Q: The target is RNA 2',3'-cyclic phosphodiesterase: MSKRLFVSIDLDGLAEAIAAVQDRFEGASGLNVVDPEQAHVTLKFLGDTDPDRLPELTDELTVAVEESGVAPFEARFGGLGAFPSEEYITVVWVGVREGGAAMIDLHDAIEDRTVAMGFDPADHDFTPHVTVARMDHAGGKEQVQTVLREADPSVGPLDVTDVRLTESVLTDEGPEYSTLESFEL

The starting nanobody, numbered sequentially rather than by an antibody scheme, is: EVQLVESGGGLVKPGGSLRLSCAASGFTFSDYDMAWFRQAPGKEREFVSAIFFGGSTDYADSVKGRFTISRDNAKNSLYLQMNSLRAEDTAVYYCARHKTPDGYHDPDPGHYWGQGTLVTVSS

Modelled complex:
């Protein structure tokens, strides 16, 4: 019935590099790596969405991407962080070193249009990032903290030429993502 | 609408105890990690304790052995038992809901903080 949606930049071709970052956390109890083939930057989380709204959403996203003024760009990723904080880790991520300003411009344009459609506004500042792992419990917290403080990985480059409307479906084997629509830059 | 309402704060002498409660509504409480944060005047909000949806717990070093986090999924309630209170525990205490697996895209949801409850530890 409803579809769980988000707007993303996908890290096509970078799965091995993401997996190499994930390997630095090997043995950390409670930390579960995401599928490196599904690594992405989330520009806007839309959540459960009525499929009847998809034509309007697609039209609005087309306009948002055009209005952003963002042309194809190169992104580079690096550094490690955690959400919500290093003291309370639920998500481990790789940061954006180059291309973040363009990602912010895309986010802002998408945010404006989707909020005008009635989607929830973001409730914190947008920080471009790539989630690489999630924490189910804090058993390995000290090991994760050590890696966050000591490692400075680099991932990329990525030629960003489109933005995607992505559906998430939770399966017995974890979330599966599929692209519903692509928006050329 | 997601709501988190803290209660149980007050004035207590050093060495005393308080029990904080947080009543949650508007979401499936048992699916979420829950946490307590605190903010002393003039300081940044800091982590106190978390209880993951699977039941495991974590504590800031400054409160280990003195504070106990718990949850009652049947009552949609989060608790913080605070024992052996010290002057440095004086702060506004906030209940926080943290993401489901899909909700990581909102890792610091300001809208999903409670209003806070003041704890003052003083002679």
């Amino acid at each position: 019935m409803s579809k769980r949606l988000f707007v993303s930049i996908d890290l096509d071709g970078l799965a091995e590099a993401i997996a190499a970052v994930q390997d630095r956390f090997e043995g950390a109890s409670g930390l579960n790596v995401v599928d490196p083939e599904q690594a992405h930057v989330t520009l806007k989380f839309l959540g459960d969405t009525d499929p009847d709204r998809l034509p309007e959403l697609t039209d609005e996203l087309t306009v948002a991407v055009e209005e952003s003024g963002v042309a194809p760009f190169e992104a580079r990723f690096g550094g490690l962080g955690a959400f919500p904080s290093e003291e309370y880790i639920t998500v481990v991520w790789v940061g954006v070193r180059e291309g973040g300003a363009a990602m912010i411009d895309l986010h802002d344009a998408i945010e404006d249009r989707t909020v005008a459609m009635g989607f929830d506004p973001a409730d914190h500042d947008f920080t471009p990032h790539v989630t690489v792992a999630r924490m189910d419990h804090a058993g390995g917290k000290e090991q994760v903290q050590t890696v966050l403080r000591e490692a400075d990985p680099s991932v990329g480059p990525l030629d960003v030429t489109d933005v995607r409307l992505t559906e998430s479906v939770l399966t017995d084997e974890g979330p599966e993502y599929s692209t519903l629509e692509s928006f050329e830059l | 609408e997601v709501q988190l309402v803290e209660s149980g704060g007050g004035l207590v002498k050093p060495g005393g105890s308080l029990r904080l409660s947080c009543a949650a509504s508007g979401f499936t409480f048992s699916d979420y990690d829950m946490a307590w944060f605190r903010q002393a005047p003039g300081k940044e909000r800091e982590f106190v304790s978390a209880i993951f949806f699977g039941g495991s717990t974590d504590y800031a070093d400054s409160v280990k052995g003195r504070f106990t986090i718990s949850r009652d999924n049947a009552k949609n309630s989060l608790y913080l038992q605070m024992n052996s209170l010290r002057a440095e525990d004086t702060a506004v205490y906030y209940c926080a809901r943290h993401k489901t697996p899909d909700g990581y895209h909102d890792p610091d949801p300001g809208h999903y903080w409670g209003q806070g409850t003041l704890v003052t530890v003083s002679s």

A: All structures and binding outcomes here are computed predictions, not measurements.

Q: In the binder's CDR3 loop, His105 rests against target Phe45. What would you expect His105Phe to do to binding strength?

A: Probably nothing, so His105 stays. The new ring meets target Val91, while binder Tyr104 takes over Phe45, perhaps making an even trade.

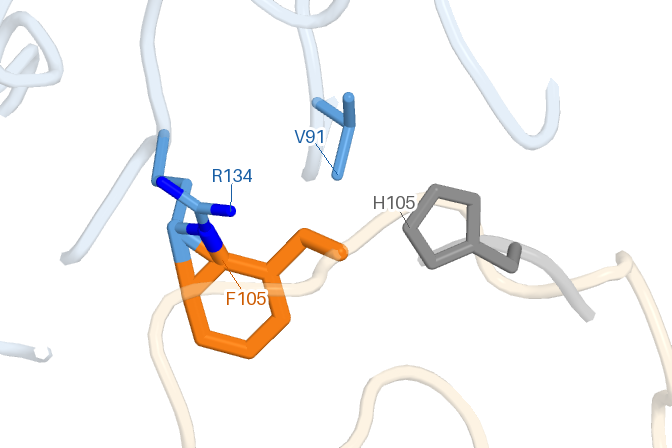
His105Phe near target Val91 and Arg134, with the old side chain gray, the new one orange and target residues blue. Each close-up shows one of several predicted models, with close polar atoms joined by dashes; the text goes by what most predictions agree on, which may be fewer bonds.

Q: CDR3's Pro107 grazes target Phe83 and His124. Does Pro107Tyr leave affinity intact?

A: Predicted affinity actually increases, and the mutation is kept. Tyrosine lies against target Phe45, suggesting that its larger ring reaches an aromatic surface that proline misses.

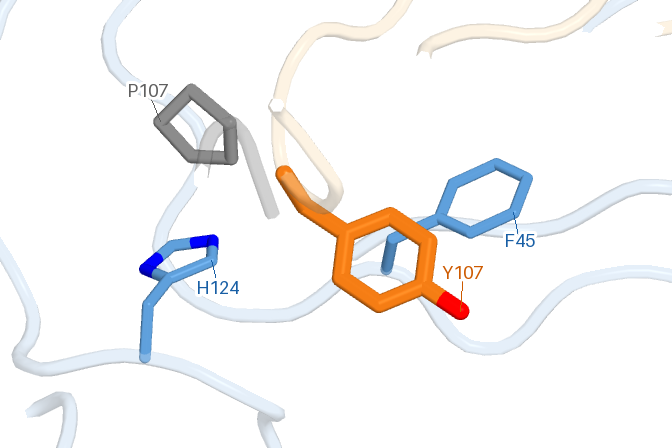
Pro107Tyr with target Phe45 and His124.

Q: Lys99 in CDR3 sits against target Thr90 and Val91. Is Lys99Leu an improvement over the best design so far?

A: No, it's a predicted step backward, so lysine stays. This candidate has no reliably modelled placement on the target, so contacts cannot explain the loss.

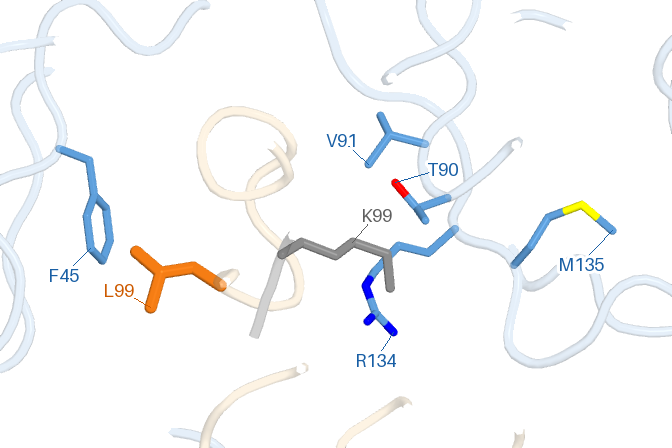
Lys99Leu with target Thr90, Val91 and Arg134.

Q: CDR3's Asp102 forms a salt bridge with Arg4, on a target strand. What should Asp102Arg do to binding?

A: It is predicted to strengthen it greatly, making this the best design so far. Arg102 only brushes target Arg134 and Leu170, but the binder shifts. Its Lys99 gains a salt bridge to target Asp123, and the backbones of its Thr100 and Pro101 hydrogen-bond to Arg134. These bonds seem to outweigh the packing that binder Tyr104 loses with target Pro175, and binder His105 with target Phe6 and Phe45.

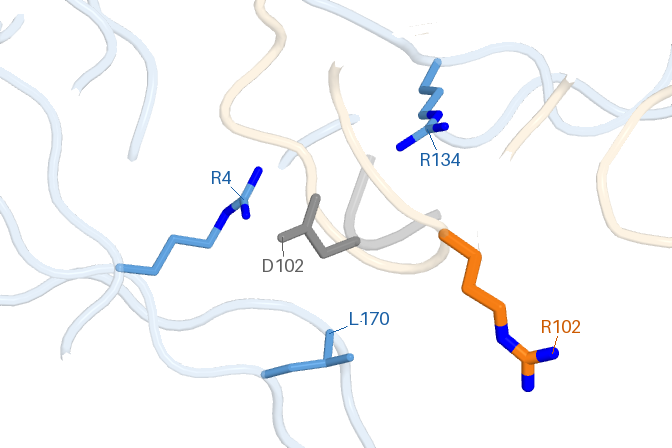
Asp102Arg with target Arg4, Arg134 and Leu170.

Q: Binder Thr100 now has that backbone bond to target Arg134. Does affinity hold with Thr100Tyr?

A: No, predicted affinity drops, and threonine stays. The tyrosine reaches target Phe45, but the binder moves, losing the bonds from positions 100 and 101 to target Arg134, along with contacts to target Thr90 and Ala138. The bulky ring probably displaces the loop.

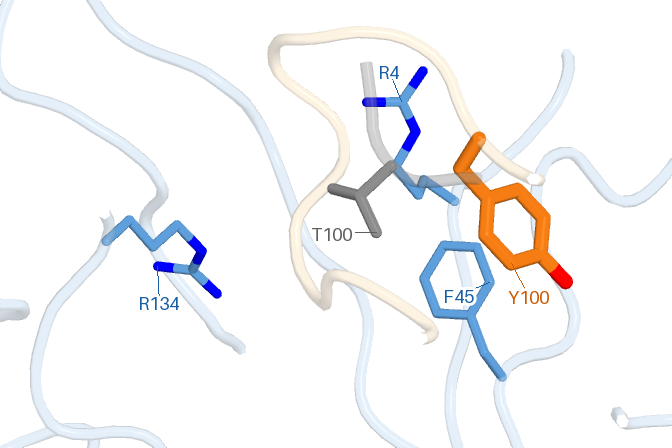
Thr100Tyr with target Arg4, Phe45 and Arg134.

Q: In CDR2, Phe53 hardly reaches target Asp136. Does Phe53His improve on the best design so far?

A: No, it's predicted to be on par and is not kept. Histidine makes the same glancing contact, so there is probably little to gain or lose.

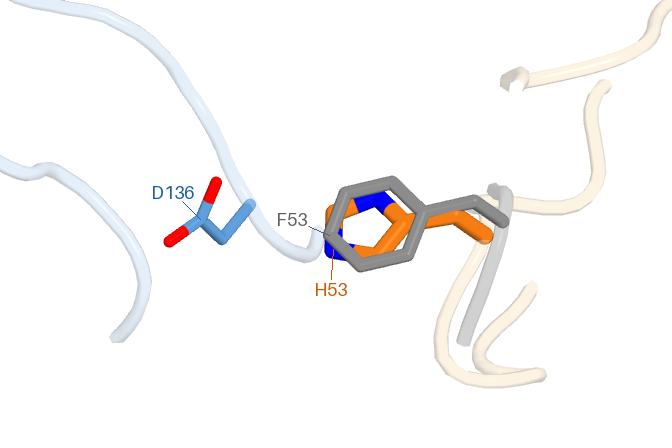
Phe53His with target Asp136.

Q: CDR3's His98 touches target Thr90 and hydrogen-bonds to it. How would you expect His98Glu to affect binding?

A: It should strengthen it, according to the prediction, and it is carried forward. Glutamate forms a salt bridge with target Arg134, and binder Ser56 gains a hydrogen bond to the backbone of target Ala138. Binder Arg102 now lies against Arg134, and the new negative charge may help those two positive groups sit together.

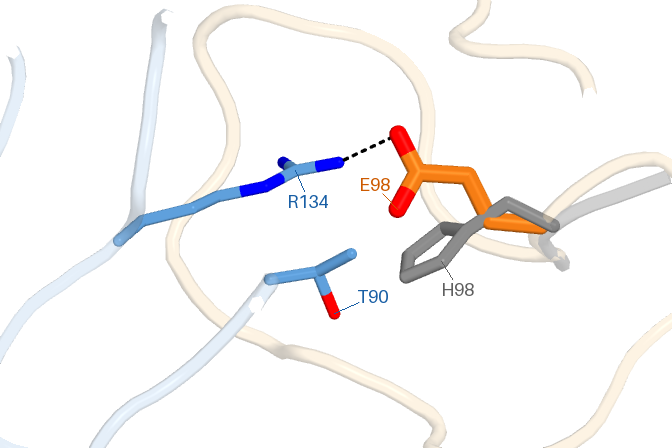
His98Glu with target Thr90 and Arg134.

Q: Gly103 in CDR3 skims target Arg134, Leu170 and Pro175. Does Gly103Tyr leave affinity intact?

A: No, predicted affinity drops sharply, so glycine stays. Tyrosine settles against Leu170, while binder Ser56 loses its bond to target Ala138. That hardly explains so large a loss; the loop may need glycine's small size or flexibility.

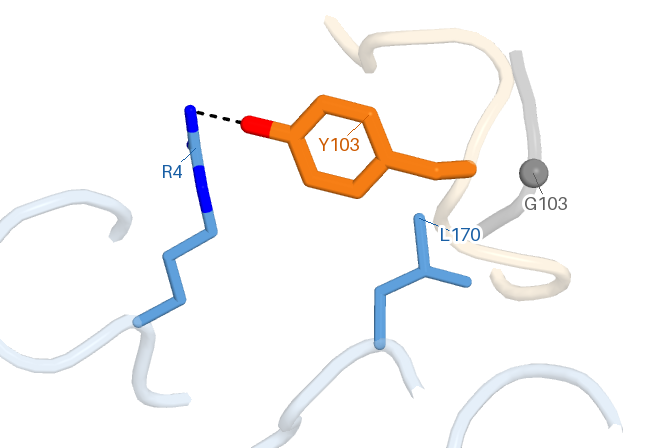
Gly103Tyr with target Arg4 and Leu170.

Q: Back at binder Phe53, with its faint contact to target Asp136, is Phe53Tyr an improvement?

A: No, modelled binding is about the same, and phenylalanine stays. Tyrosine makes fuller contact with Asp136, but that apparently adds little.

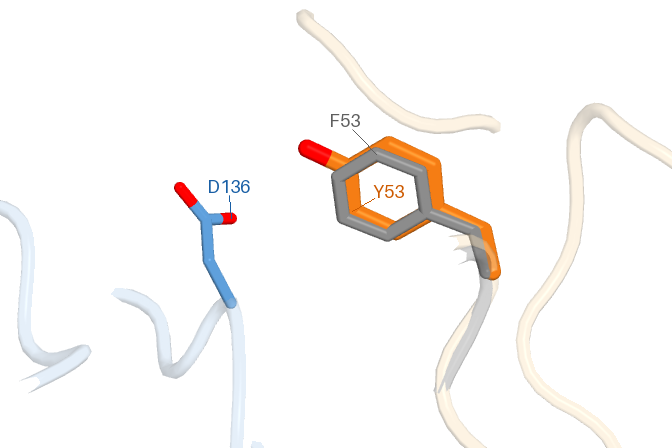
Phe53Tyr with target Asp136.

Q: CDR3's Asp106 lies against target Arg4 and Phe6, forms a salt bridge with Arg4, and hydrogen-bonds to target Ser168 and, through its backbone, Tyr177. What would Asp106Glu do to binding?

A: Nothing much is predicted, so aspartate stays. Glutamate preserves the salt bridge and both hydrogen bonds, adding contact with target Phe45 and Tyr177 and another bond to Tyr177. The shared charge seems to matter more than the extra reach.

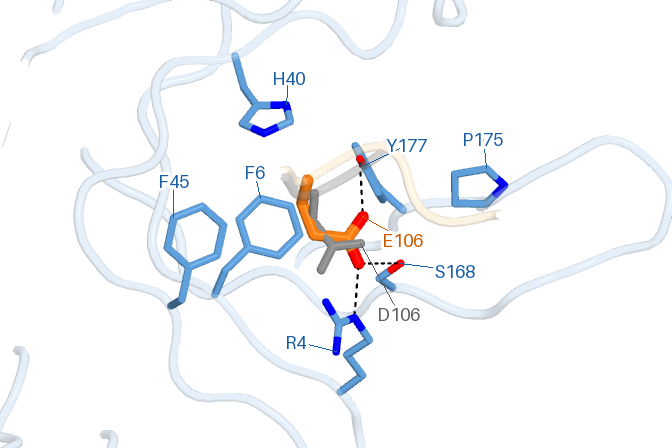
Asp106Glu with target Arg4, Phe6, Phe45, Ser168 and Tyr177.

Q: Tyr104 in CDR3 rests on target Arg4 and Leu170, and its backbone bonds to target Arg134. Is affinity preserved with Tyr104Val?

A: No, computed affinity falls steeply, and tyrosine stays. Valine keeps the Arg4 contact and the backbone bond but loses Leu170. The binder also loses its Glu98 salt bridge, Thr100 packing and Ser56 hydrogen bond, suggesting that the large ring braces the wider interface.

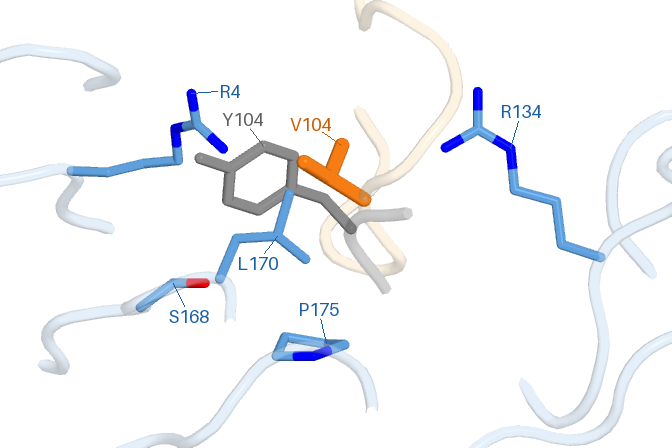
Tyr104Val with target Arg4, Arg134 and Leu170.

Q: CDR2's Thr57 only just meets target Ala138. Does Thr57Val beat the best design so far?

A: No, the two are level in the prediction, and threonine stays. Valine is equally peripheral, so the hydroxyl probably contributes little.

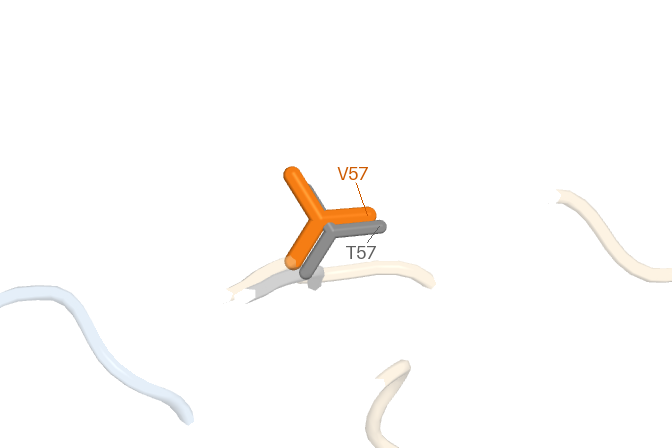
Thr57Val, with no target residue close enough to be drawn.

Q: With Glu98 in place, binder Thr100 both leans on target Arg134 and bonds to it through the backbone. What do you expect from Thr100Tyr in this setting?

A: Weaker predicted binding, so it is again set aside. Tyrosine finds target Phe45 and the binder shifts, losing the backbone bonds from positions 100 and 101 to Arg134, plus Ser56's contacts with target His137 and Ala138. Added aromatic packing seems a poor substitute for these interactions.

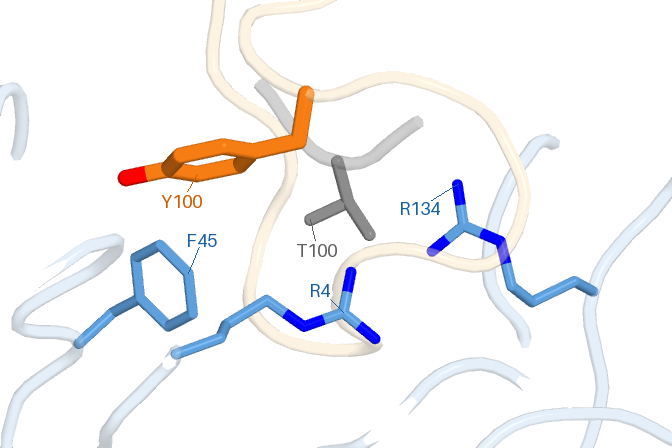
Thr100Tyr in the Glu98 binder, with target Arg4, Phe45 and Arg134.

Q: Binder Asp106 still pairs with target Arg4 and bonds to target Ser168 and Tyr177. Does Asp106Gln leave affinity intact?

A: No, predicted affinity drops, and aspartate stays. Glutamine touches target Phe6 and Phe45 and keeps the backbone bond to Tyr177, but loses the salt bridge and the Ser168 bond. Since the similarly sized glutamate is tolerated, the missing charge is the likely cause.

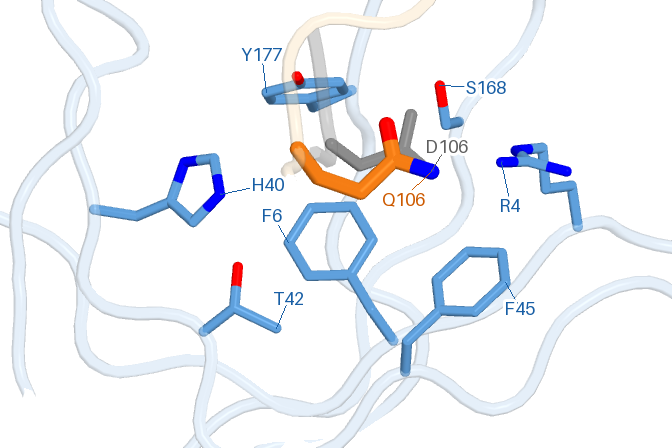
Asp106Gln with target Arg4, Phe6, Phe45, Ser168 and Tyr177.

Q: The backbone of CDR3's Pro101 hydrogen-bonds to target Arg134. Is the Pro101Trp candidate an improvement?

A: No, it's a large predicted step backward, so proline stays. Tryptophan finds no stable partner, positions 100 and 101 lose their bonds to Arg134, and binder Ser56 lets go of target His137 and Ala138. New contacts with target His40, Gly174 and Pro175 do not compensate. Proline's rigidity may hold the loop in shape around Arg134.

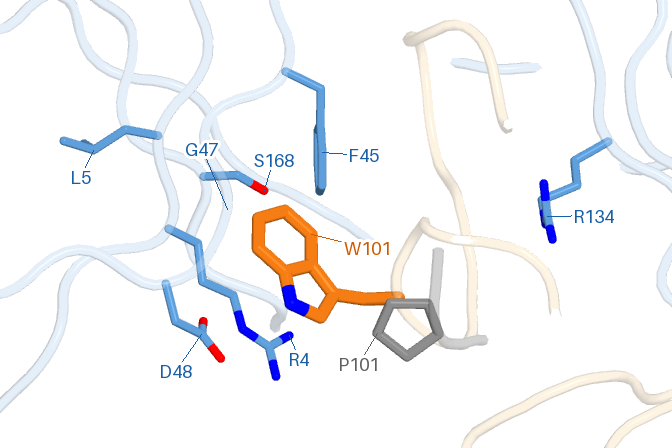
Pro101Trp with target Arg4, Phe45 and Arg134.

Q: Which design comes out best overall?

A: The one combining Pro107Tyr, Asp102Arg and His98Glu, which has a confidently modelled interface and far better predicted binding than the start: EVQLVESGGGLVKPGGSLRLSCAASGFTFSDYDMAWFRQAPGKEREFVSAIFFGGSTDYADSVKGRFTISRDNAKNSLYLQMNSLRAEDTAVYYCAREKTPRGYHDYDPGHYWGQGTLVTVSS

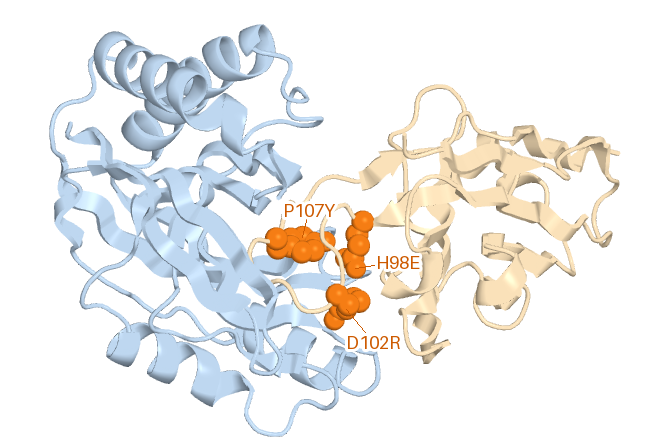
The whole final complex, with the target pale blue, the binder pale orange and the side chains that differ from the start as orange spheres.

Q: What does this target want from a binder?

A: The predictions favor a CDR3 that surrounds target Arg134, with an acid at binder position 98 and backbone hydrogen bonds from 100, 101 and 104. They also favor matched charges nearby: an acid at 106 for target Arg4, lysine at 99 for target Asp123, and arginine at 102, which pairs with target Asp136 in the final model.

Tyrosine suits binder position 104, against target Arg4 and Leu170, and position 107, where it ends up against target Val91 and Arg134 and bonded to Thr90. Outside CDR3, binder Ala35, Phe37, Phe47 and Ala50 enclose target Tyr88, binder Phe52 covers target Met135 through Ala138, and binder Asp58 pairs with target Lys141, though no candidate tests these positions.

The substitutions tried at binder positions 53, 57 and 105 make little predicted difference. The predictions argue against leucine at 99, a small side chain at 104, loss of the charge at 106, and bulky aromatics in place of Thr100, Pro101 or Gly103, even where the ring makes a new contact.